The target is the type III secretion system negative regulator GrlR from Microvirga mediterraneensis.

Target sequence: MEEGLYKVLFQTQLGQGTGVVTVREGRLTGGDSVMYYTGEYTIAQGGIDARLVADTHSVMPGIMSVLGLPKARLHLKGVAEGQSAHLSGTSPDHPGLSFEATLTRLAD

Starting antibody Fv, with heavy (H:) and light (L:) chains each numbered sequentially: VH: EVQLQQSGPGLVKPSQTLSLTCAISGDSISNSTSAWNWIRQSPSRGLEWLGRTQLNTKWYNDYAVSVKSRITINPDTSKNQFSLQLNSVTPEDTAVYYCARIPLEKLPGYISFKGTVWGQGTMVTVSS VL: QAVVTQPASVSGSPGQSITISCTGTSSDVGRFYLVSWYQQHPGKAPKLIIYEVSKRPSGISYRFSGSKSGNTASLTISGLQAEDEANYYCSSFALYWSFGGGTKVTVL

Predicted structure:
Amino acid sequence: MEEGLYKVLFQTQLGQGTGVVTVREGRLTGGDSVMYYTGEYTIAQGGIDARLVADTHSVMPGIMSVLGLPKARLHLKGVAEGQSAHLSGTSPDHPGLSFEATLTRLAD
Amino acid sequence: EVQLQQSGPGLVKPSQTLSLTCAISGDSISNSTSAWNWIRQSPSRGLEWLGRTQLNTKWYNDYAVSVKSRITINPDTSKNQFSLQLNSVTPEDTAVYYCARIPLEKLPGYISFKGTVWGQGTMVTVSS
Amino acid sequence: QAVVTQPASVSGSPGQSITISCTGTSSDVGRFYLVSWYQQHPGKAPKLIIYEVSKRPSGISYRFSGSKSGNTASLTISGLQAEDEANYYCSSFALYWSFGGGTKVTVL
């Protein structure tokens, strides 16, 4: 998986969204209009394992993230290939959460 | 105007399966902006959400942890209904059961709650 | 385990104002973004009276108002009337739908 800035398209039971994330030196950082993400990843044999926290940076009354929580840990696994990755998993804070993400490289 | 009409037996013997149906008028079970829920109410536990079925690119079913091993909620698109099955009931499952519709406004990455519509309720007693 | 806590009962005299509190049980989930309130008379289904913290559905008296401060949401009933005697439930909608234990309102 090449390092750089990635577009993330994510989906849960509650809906879809998009954001951006940097993938560099085993670290993941990024965000969207309401939440930011911080975490770590490892890659072995084309497999990716990622662990991150999504937390609210801007409170917007009357709306909720498609994660269903204002702050959530995410444990994701998947396949990384060159300039793209697909991840799926759940949250230890909400084990019933079905989370999927597709990452597409935008820049260095 | 959306209306929910419940049907099903009011008496179930222990160890059997509780089955209820909720018929929808004024909306479609396949409406991707609606979530279809079952809730129950007893004097000892108050209002207790049991689970939900929802069409959002595919059918999602989510169940409360307390009943997850025993519950099934099924949409029936041909009849515009959804059902509740609760297996292996005990007297602790005695309650008034409600179906409920939650209309959700969906935004990129976010949702907004718009209110609720409830069925009339079905008193279910579990006893021998 | 309840996510939210309400007082068991509240009473007031006709014409007075009363307030019912709804408090999150954990600081991590204390941000109640999708809070709603329900009124329930004996033998009837719950009736939505407040959604999105402070919004009233069509047909709900403006005597009912909702607010939130920090980890606590509040329902206020002004100009208390005999028909307001009922049980009142707060709820938080997320991946799971959580209800408070209910508050019995008595009109003296």

All structures and binding effects described here are computed predictions, and none has been measured.

## Variant 1: H:109 and L:33

Changing G to I at position H:109 and Y to D at position L:33 ranks far worse than the starting design, which remains the baseline. In CDR-H3, H:G109 makes backbone-to-backbone hydrogen bonds with target Q16 and V66, while L:Y33 in CDR-L1 rests against target V59. The variant cannot be placed reliably on the target. A branched side chain may obstruct the close approach that glycine allows, but the new charge at L:33 could also be responsible.

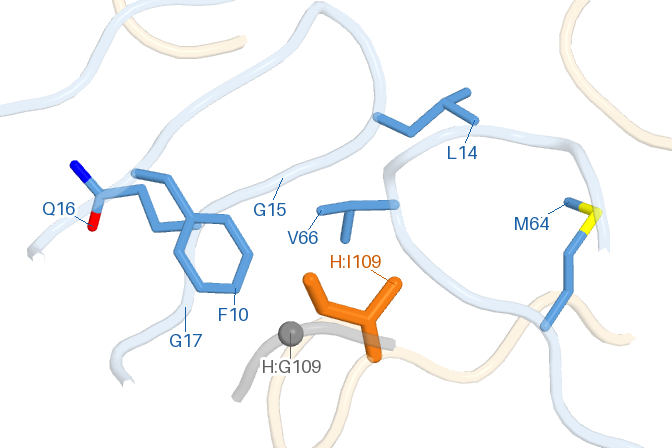
G to I at H:109, overlaid on the earlier pose, with the old residue gray, the new one orange and target residues, including Q16 and V66, blue. The close-ups each come from a single predicted structure, whose polar contacts are dashed; the description keeps to bonds found in a majority of the models.

## Variant 2: L:33 and L:93

The calculation strongly disfavors Y to F at position L:33 combined with F to P at position L:93. In the baseline, L:Y33 contacts target V59, and L:F93 in CDR-L3 grazes target M64. No convincing complex emerges for the variant. Proline removes an aromatic ring and may distort the loop, although its effect cannot be separated from losing the tyrosine hydroxyl.

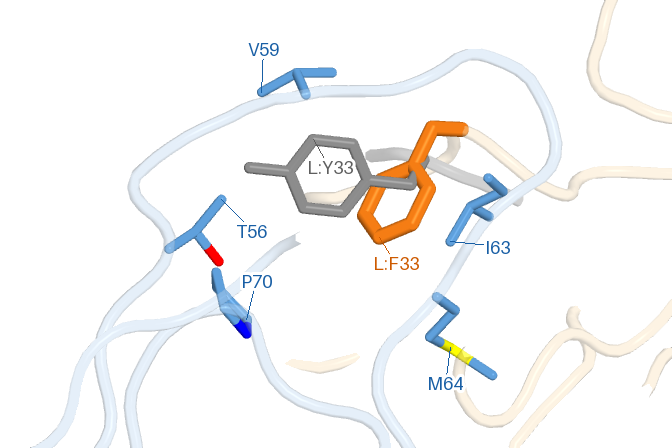
Y to F at L:33, near target V59, M64 and P70.

## Variant 3: L:30

G to L at position L:30 ranks better and becomes the baseline. Neither residue at this CDR-L1 site contacts the target consistently. Packing does appear elsewhere, between L:F32 and target P70 and between H:S112 and target I63. The benefit therefore looks indirect, perhaps because replacing a flexible glycine steadies the loop.

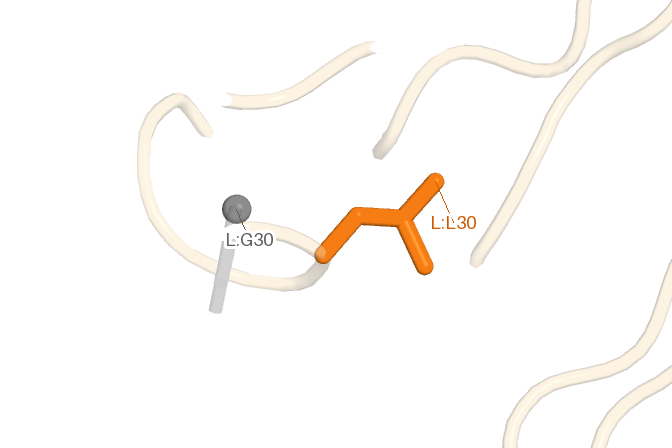
G to L at L:30, with the old binder overlaid on the new pose and no target residue close enough to show.

## Variant 4: H:108

P to I at position H:108 comes out far behind in the prediction and is dropped. This CDR-H3 proline only brushes target Q16 and G17, yet with isoleucine the model finds no dependable binding mode. Proline restricts the backbone, so its job may be to position the neighboring H:G109 for hydrogen bonding.

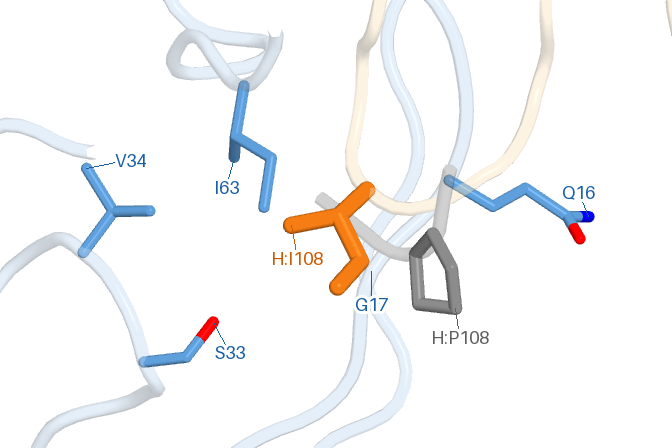
P to I at H:108, beside target Q16 and G17.

## Variant 5: H:108 and H:110

P to T at position H:108 with Y to S at position H:110 is predicted to be deleterious, so the baseline stays. H:Y110 hydrogen-bonds to target D32 and the V34 backbone, and lies against V34, I63 and M64. The much smaller serine keeps only the I63 contact, while H:T108 skims target S33 instead of Q16 and G17.

H:G109 also loses both backbone hydrogen bonds, and H:S112 no longer packs with target I63. This suggests that CDR-H3 sits less snugly, which either substitution could cause.

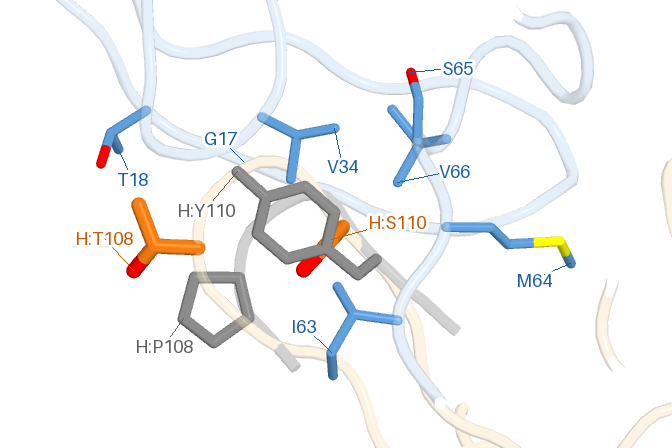
Y to S at H:110 and P to T at H:108, with target G17, V34, I63 and M64.

## Variant 6: H:106 and H:107

K to Y at position H:106 plus L to F at position H:107 ranks far worse, and neither is kept. The original CDR-H3 residues make only glancing contact with target L14 and Q16, respectively. Two aromatic rings might crowd or reshape the loop, but the variant yields no trustworthy pose to check this against.

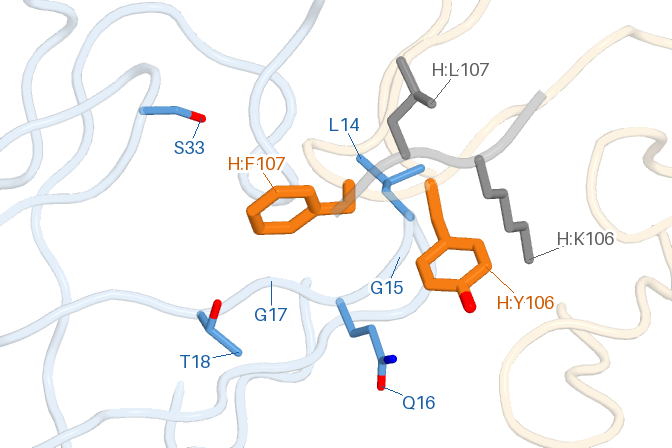
K to Y at H:106 and L to F at H:107, near target L14, G15 and Q16.

## Variant 7: H:58

K to N at position H:58 is disfavored by the calculation, so lysine stays. This CDR-H2 residue forms a salt bridge with target E100, whereas the shorter, uncharged asparagine makes no lasting contact. Next door, H:T57 loses its hydrogen bond and packing with target Q11, suggesting that the charge pair also helps hold the loop in place.

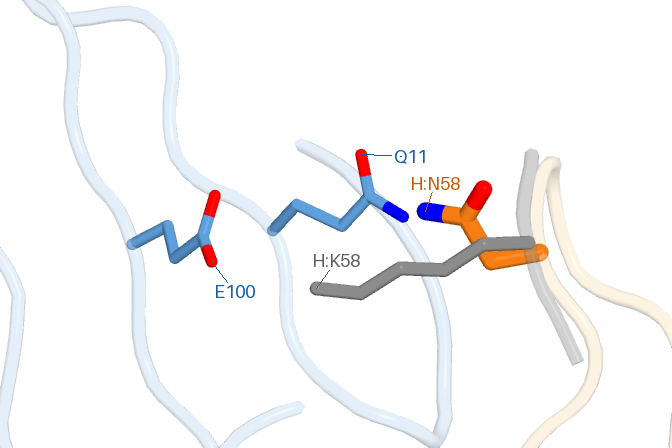
K to N at H:58, with target Q11 and E100.

## Variant 8: H:108 and L:96

Pairing P to T at position H:108 with Y to L at position L:96 is predicted to be strongly deleterious, and both are discarded. The original contacts are light: H:P108 with target Q16 and G17, and L:Y96 in CDR-L3 with target H94 and G96. The variant has no well-defined placement. Altered loop shape is a plausible cause, though neither substitution is isolated here.

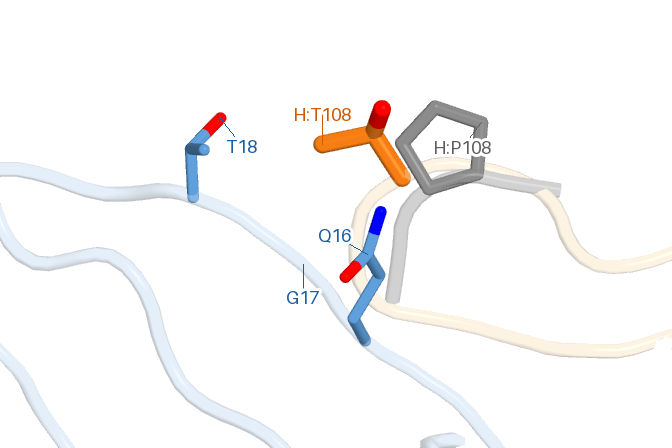
P to T at H:108, near target Q16, G17 and T18.

## Variant 9: H:57

With T to P at position H:57, the design ranks worse and the baseline holds. Threonine hydrogen-bonds to target Q11 and packs against it, and proline does neither. Its CDR-H2 neighbors suffer too: H:N56 loses hydrogen bonds to target Q11 and T12, and H:K58 loses its salt bridge to E100. Proline lacks both a hydroxyl and a backbone NH, and it probably changes the turn that presents all three residues.

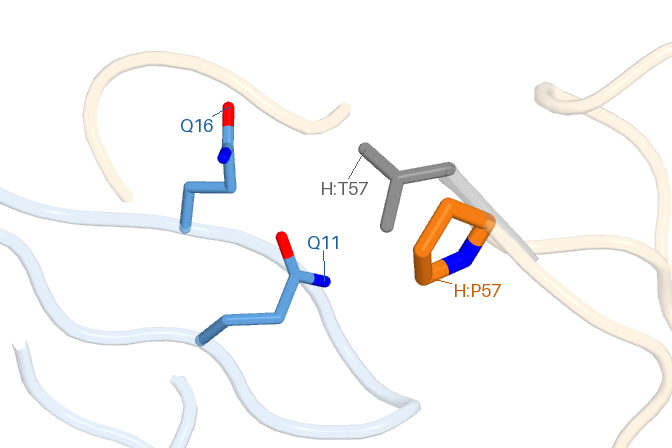
T to P at H:57, with target Q11 and Q16.

## Variant 10: H:60

Y to T at position H:60 falls far behind in the prediction and is not carried forward. This CDR-H2 tyrosine hydrogen-bonds to target Q11 while lying across T12 and Q13. With threonine, no reliable complex is predicted. It keeps a hydroxyl but likely lacks the reach and broad ring surface needed to cover this polar stretch.

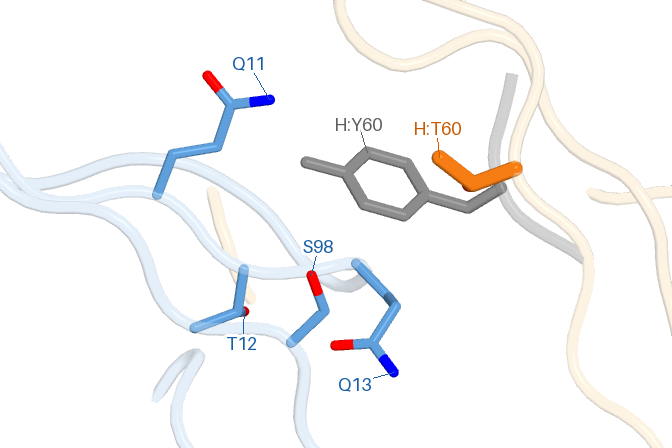
Y to T at H:60, overlaid on the earlier pose beside target Q11, T12, Q13 and S98.

## Variant 11: H:110 and H:112

Y to R at position H:110 together with S to N at position H:112 is heavily disfavored, leaving the baseline unchanged. Both original residues lean on target I63, and the tyrosine also engages D32, V34 and M64. The variant's pose is too uncertain to interpret. Charged arginine may suit this largely hydrophobic patch poorly, but the larger side chain at H:112 could contribute as well.

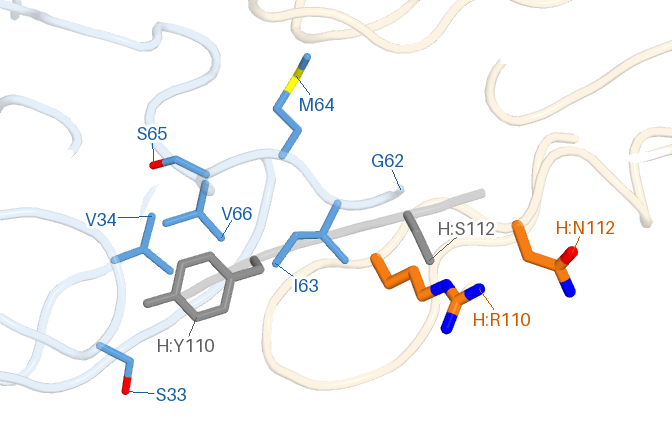
Y to R at H:110 and S to N at H:112, overlaid on the earlier pose near target V34, I63 and M64.

## Variant 12: H:35

A to L at position H:35 is predicted to be beneficial and joins the baseline. Neither side chain at this CDR-H1 site makes a persistent target contact. The variant even loses interactions with target Q11: hydrogen bonds from the H:N56 backbone and H:Y60, and packing from H:T57. The contacts do not explain the gain, although better packing within the antibody is one possibility.

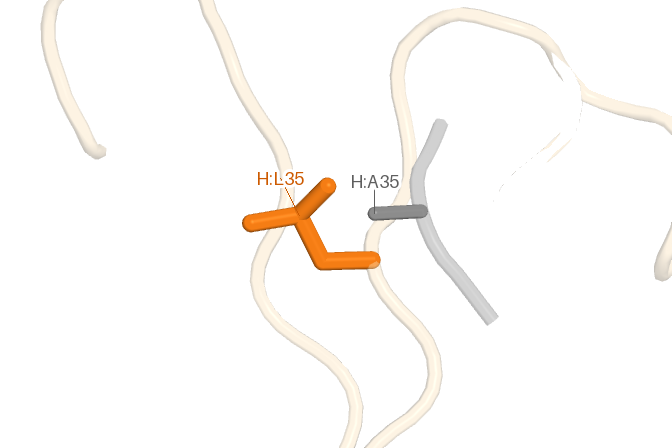
A to L at H:35, with no target residue near enough to draw.

## Variant 13: H:108

P to I at position H:108, now on the baseline containing H:L35, ranks far worse and is dropped again. Isoleucine packs against target G17, which proline only grazes, but packing is lost between framework residue H:D62 and target Q13, and between L:Y33 and target M64. The local contact seems to come at the expense of the wider fit.

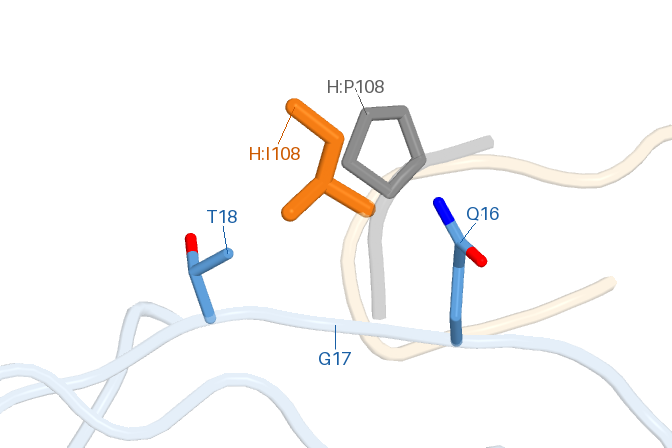
P to I at H:108, alongside target Q16, G17 and T18.

## Variant 14: H:54 and L:94

Q to N at position H:54 with A to G at position L:94 comes out ahead in the prediction, and both enter the baseline. In CDR-H2, the shorter amide preserves the hydrogen bond to the target Q13 backbone. In CDR-L3, alanine's packing against target M64 gives way to faint glycine contacts with L14 and M64.

Meanwhile, the H:N56 backbone and H:Y60 regain their hydrogen bonds to target Q11, and H:N56 trades its bond to the Q13 backbone for one to Q16. The smaller residues may let CDR-H2 settle more favorably, but neither can be credited alone.

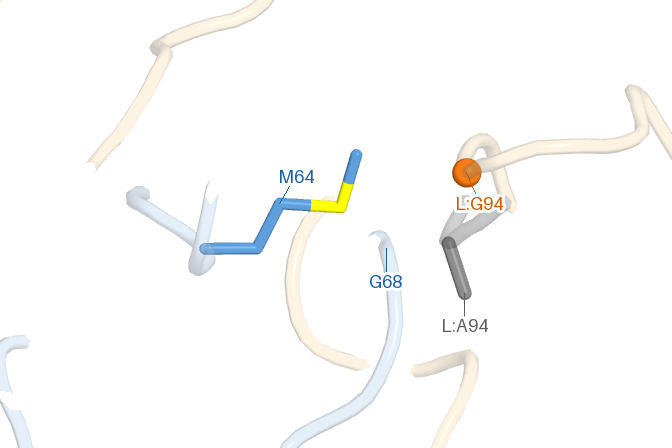
A to G at L:94, with target M64 and G68.

## Variant 15: H:110

Y to N at position H:110 is predicted to be roughly neutral, so the baseline keeps tyrosine. By this stage H:Y110 packs against target V34, I63, M64 and S65 without its earlier hydrogen bonds. Asparagine retains the I63 and M64 contacts, which suggests that the aromatic ring is dispensable in this background.

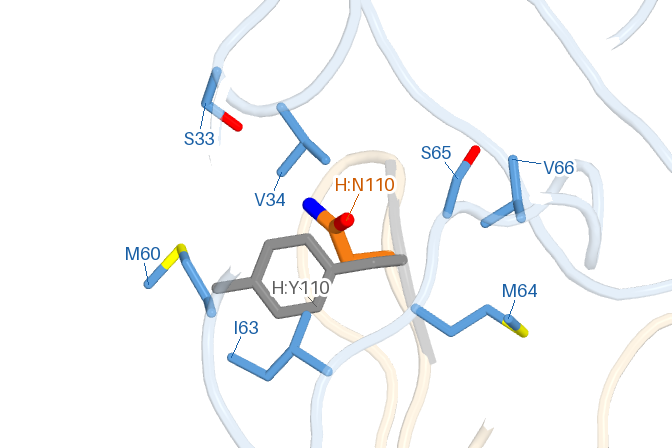
Y to N at H:110, near target V34, I63, M64 and S65.

## The resulting design

Variant 14 is the best overall and ranks far better than the start. It carries G to L at L:30, A to L at H:35, Q to N at H:54 and A to G at L:94.

Final sequence: VH: EVQLQQSGPGLVKPSQTLSLTCAISGDSISNSTSLWNWIRQSPSRGLEWLGRTNLNTKWYNDYAVSVKSRITINPDTSKNQFSLQLNSVTPEDTAVYYCARIPLEKLPGYISFKGTVWGQGTMVTVSS VL: QAVVTQPASVSGSPGQSITISCTGTSSDVLRFYLVSWYQQHPGKAPKLIIYEVSKRPSGISYRFSGSKSGNTASLTISGLQAEDEANYYCSSFGLYWSFGGGTKVTVL

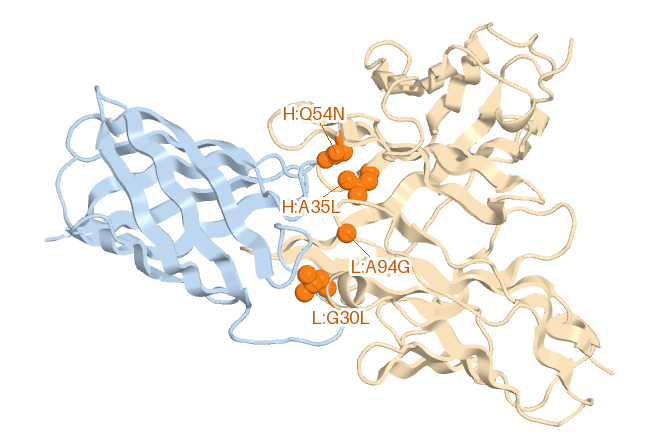
The final complex, with the target pale blue, the binder pale orange and side chains that differ from the start as orange spheres.

Against the polar face of GrlR, the predictions favor a hydrogen-bonding network centered on CDR-H2. Amides at H:54 and H:56, threonine at H:57, tyrosine at H:60 and framework H:D62 engage target Q11 to Q13 and Q16, while a positive lysine at H:58 pairs with E100.

In CDR-H3, they favor keeping H:P108 and H:G109, with the glycine backbone bonded to target Q16 and V66. H:I111, never varied, adds a backbone bond to target M64 and hydrophobic packing with L14 and M64. Either tyrosine or asparagine serves at H:110, and the aromatic or aliphatic L:Y33, L:L34 and L:F93 also pack against target M64.

The calculation also favors leucine at the noncontacting positions L:30 and H:35, and the smaller pair H:N54 and L:G94. It argues against isoleucine at H:108, proline at H:57, asparagine at H:58 and threonine at H:60. Added bulk at H:106, H:107 or H:109 and charge at H:110 or L:33 also look risky, though that evidence comes only from paired substitutions.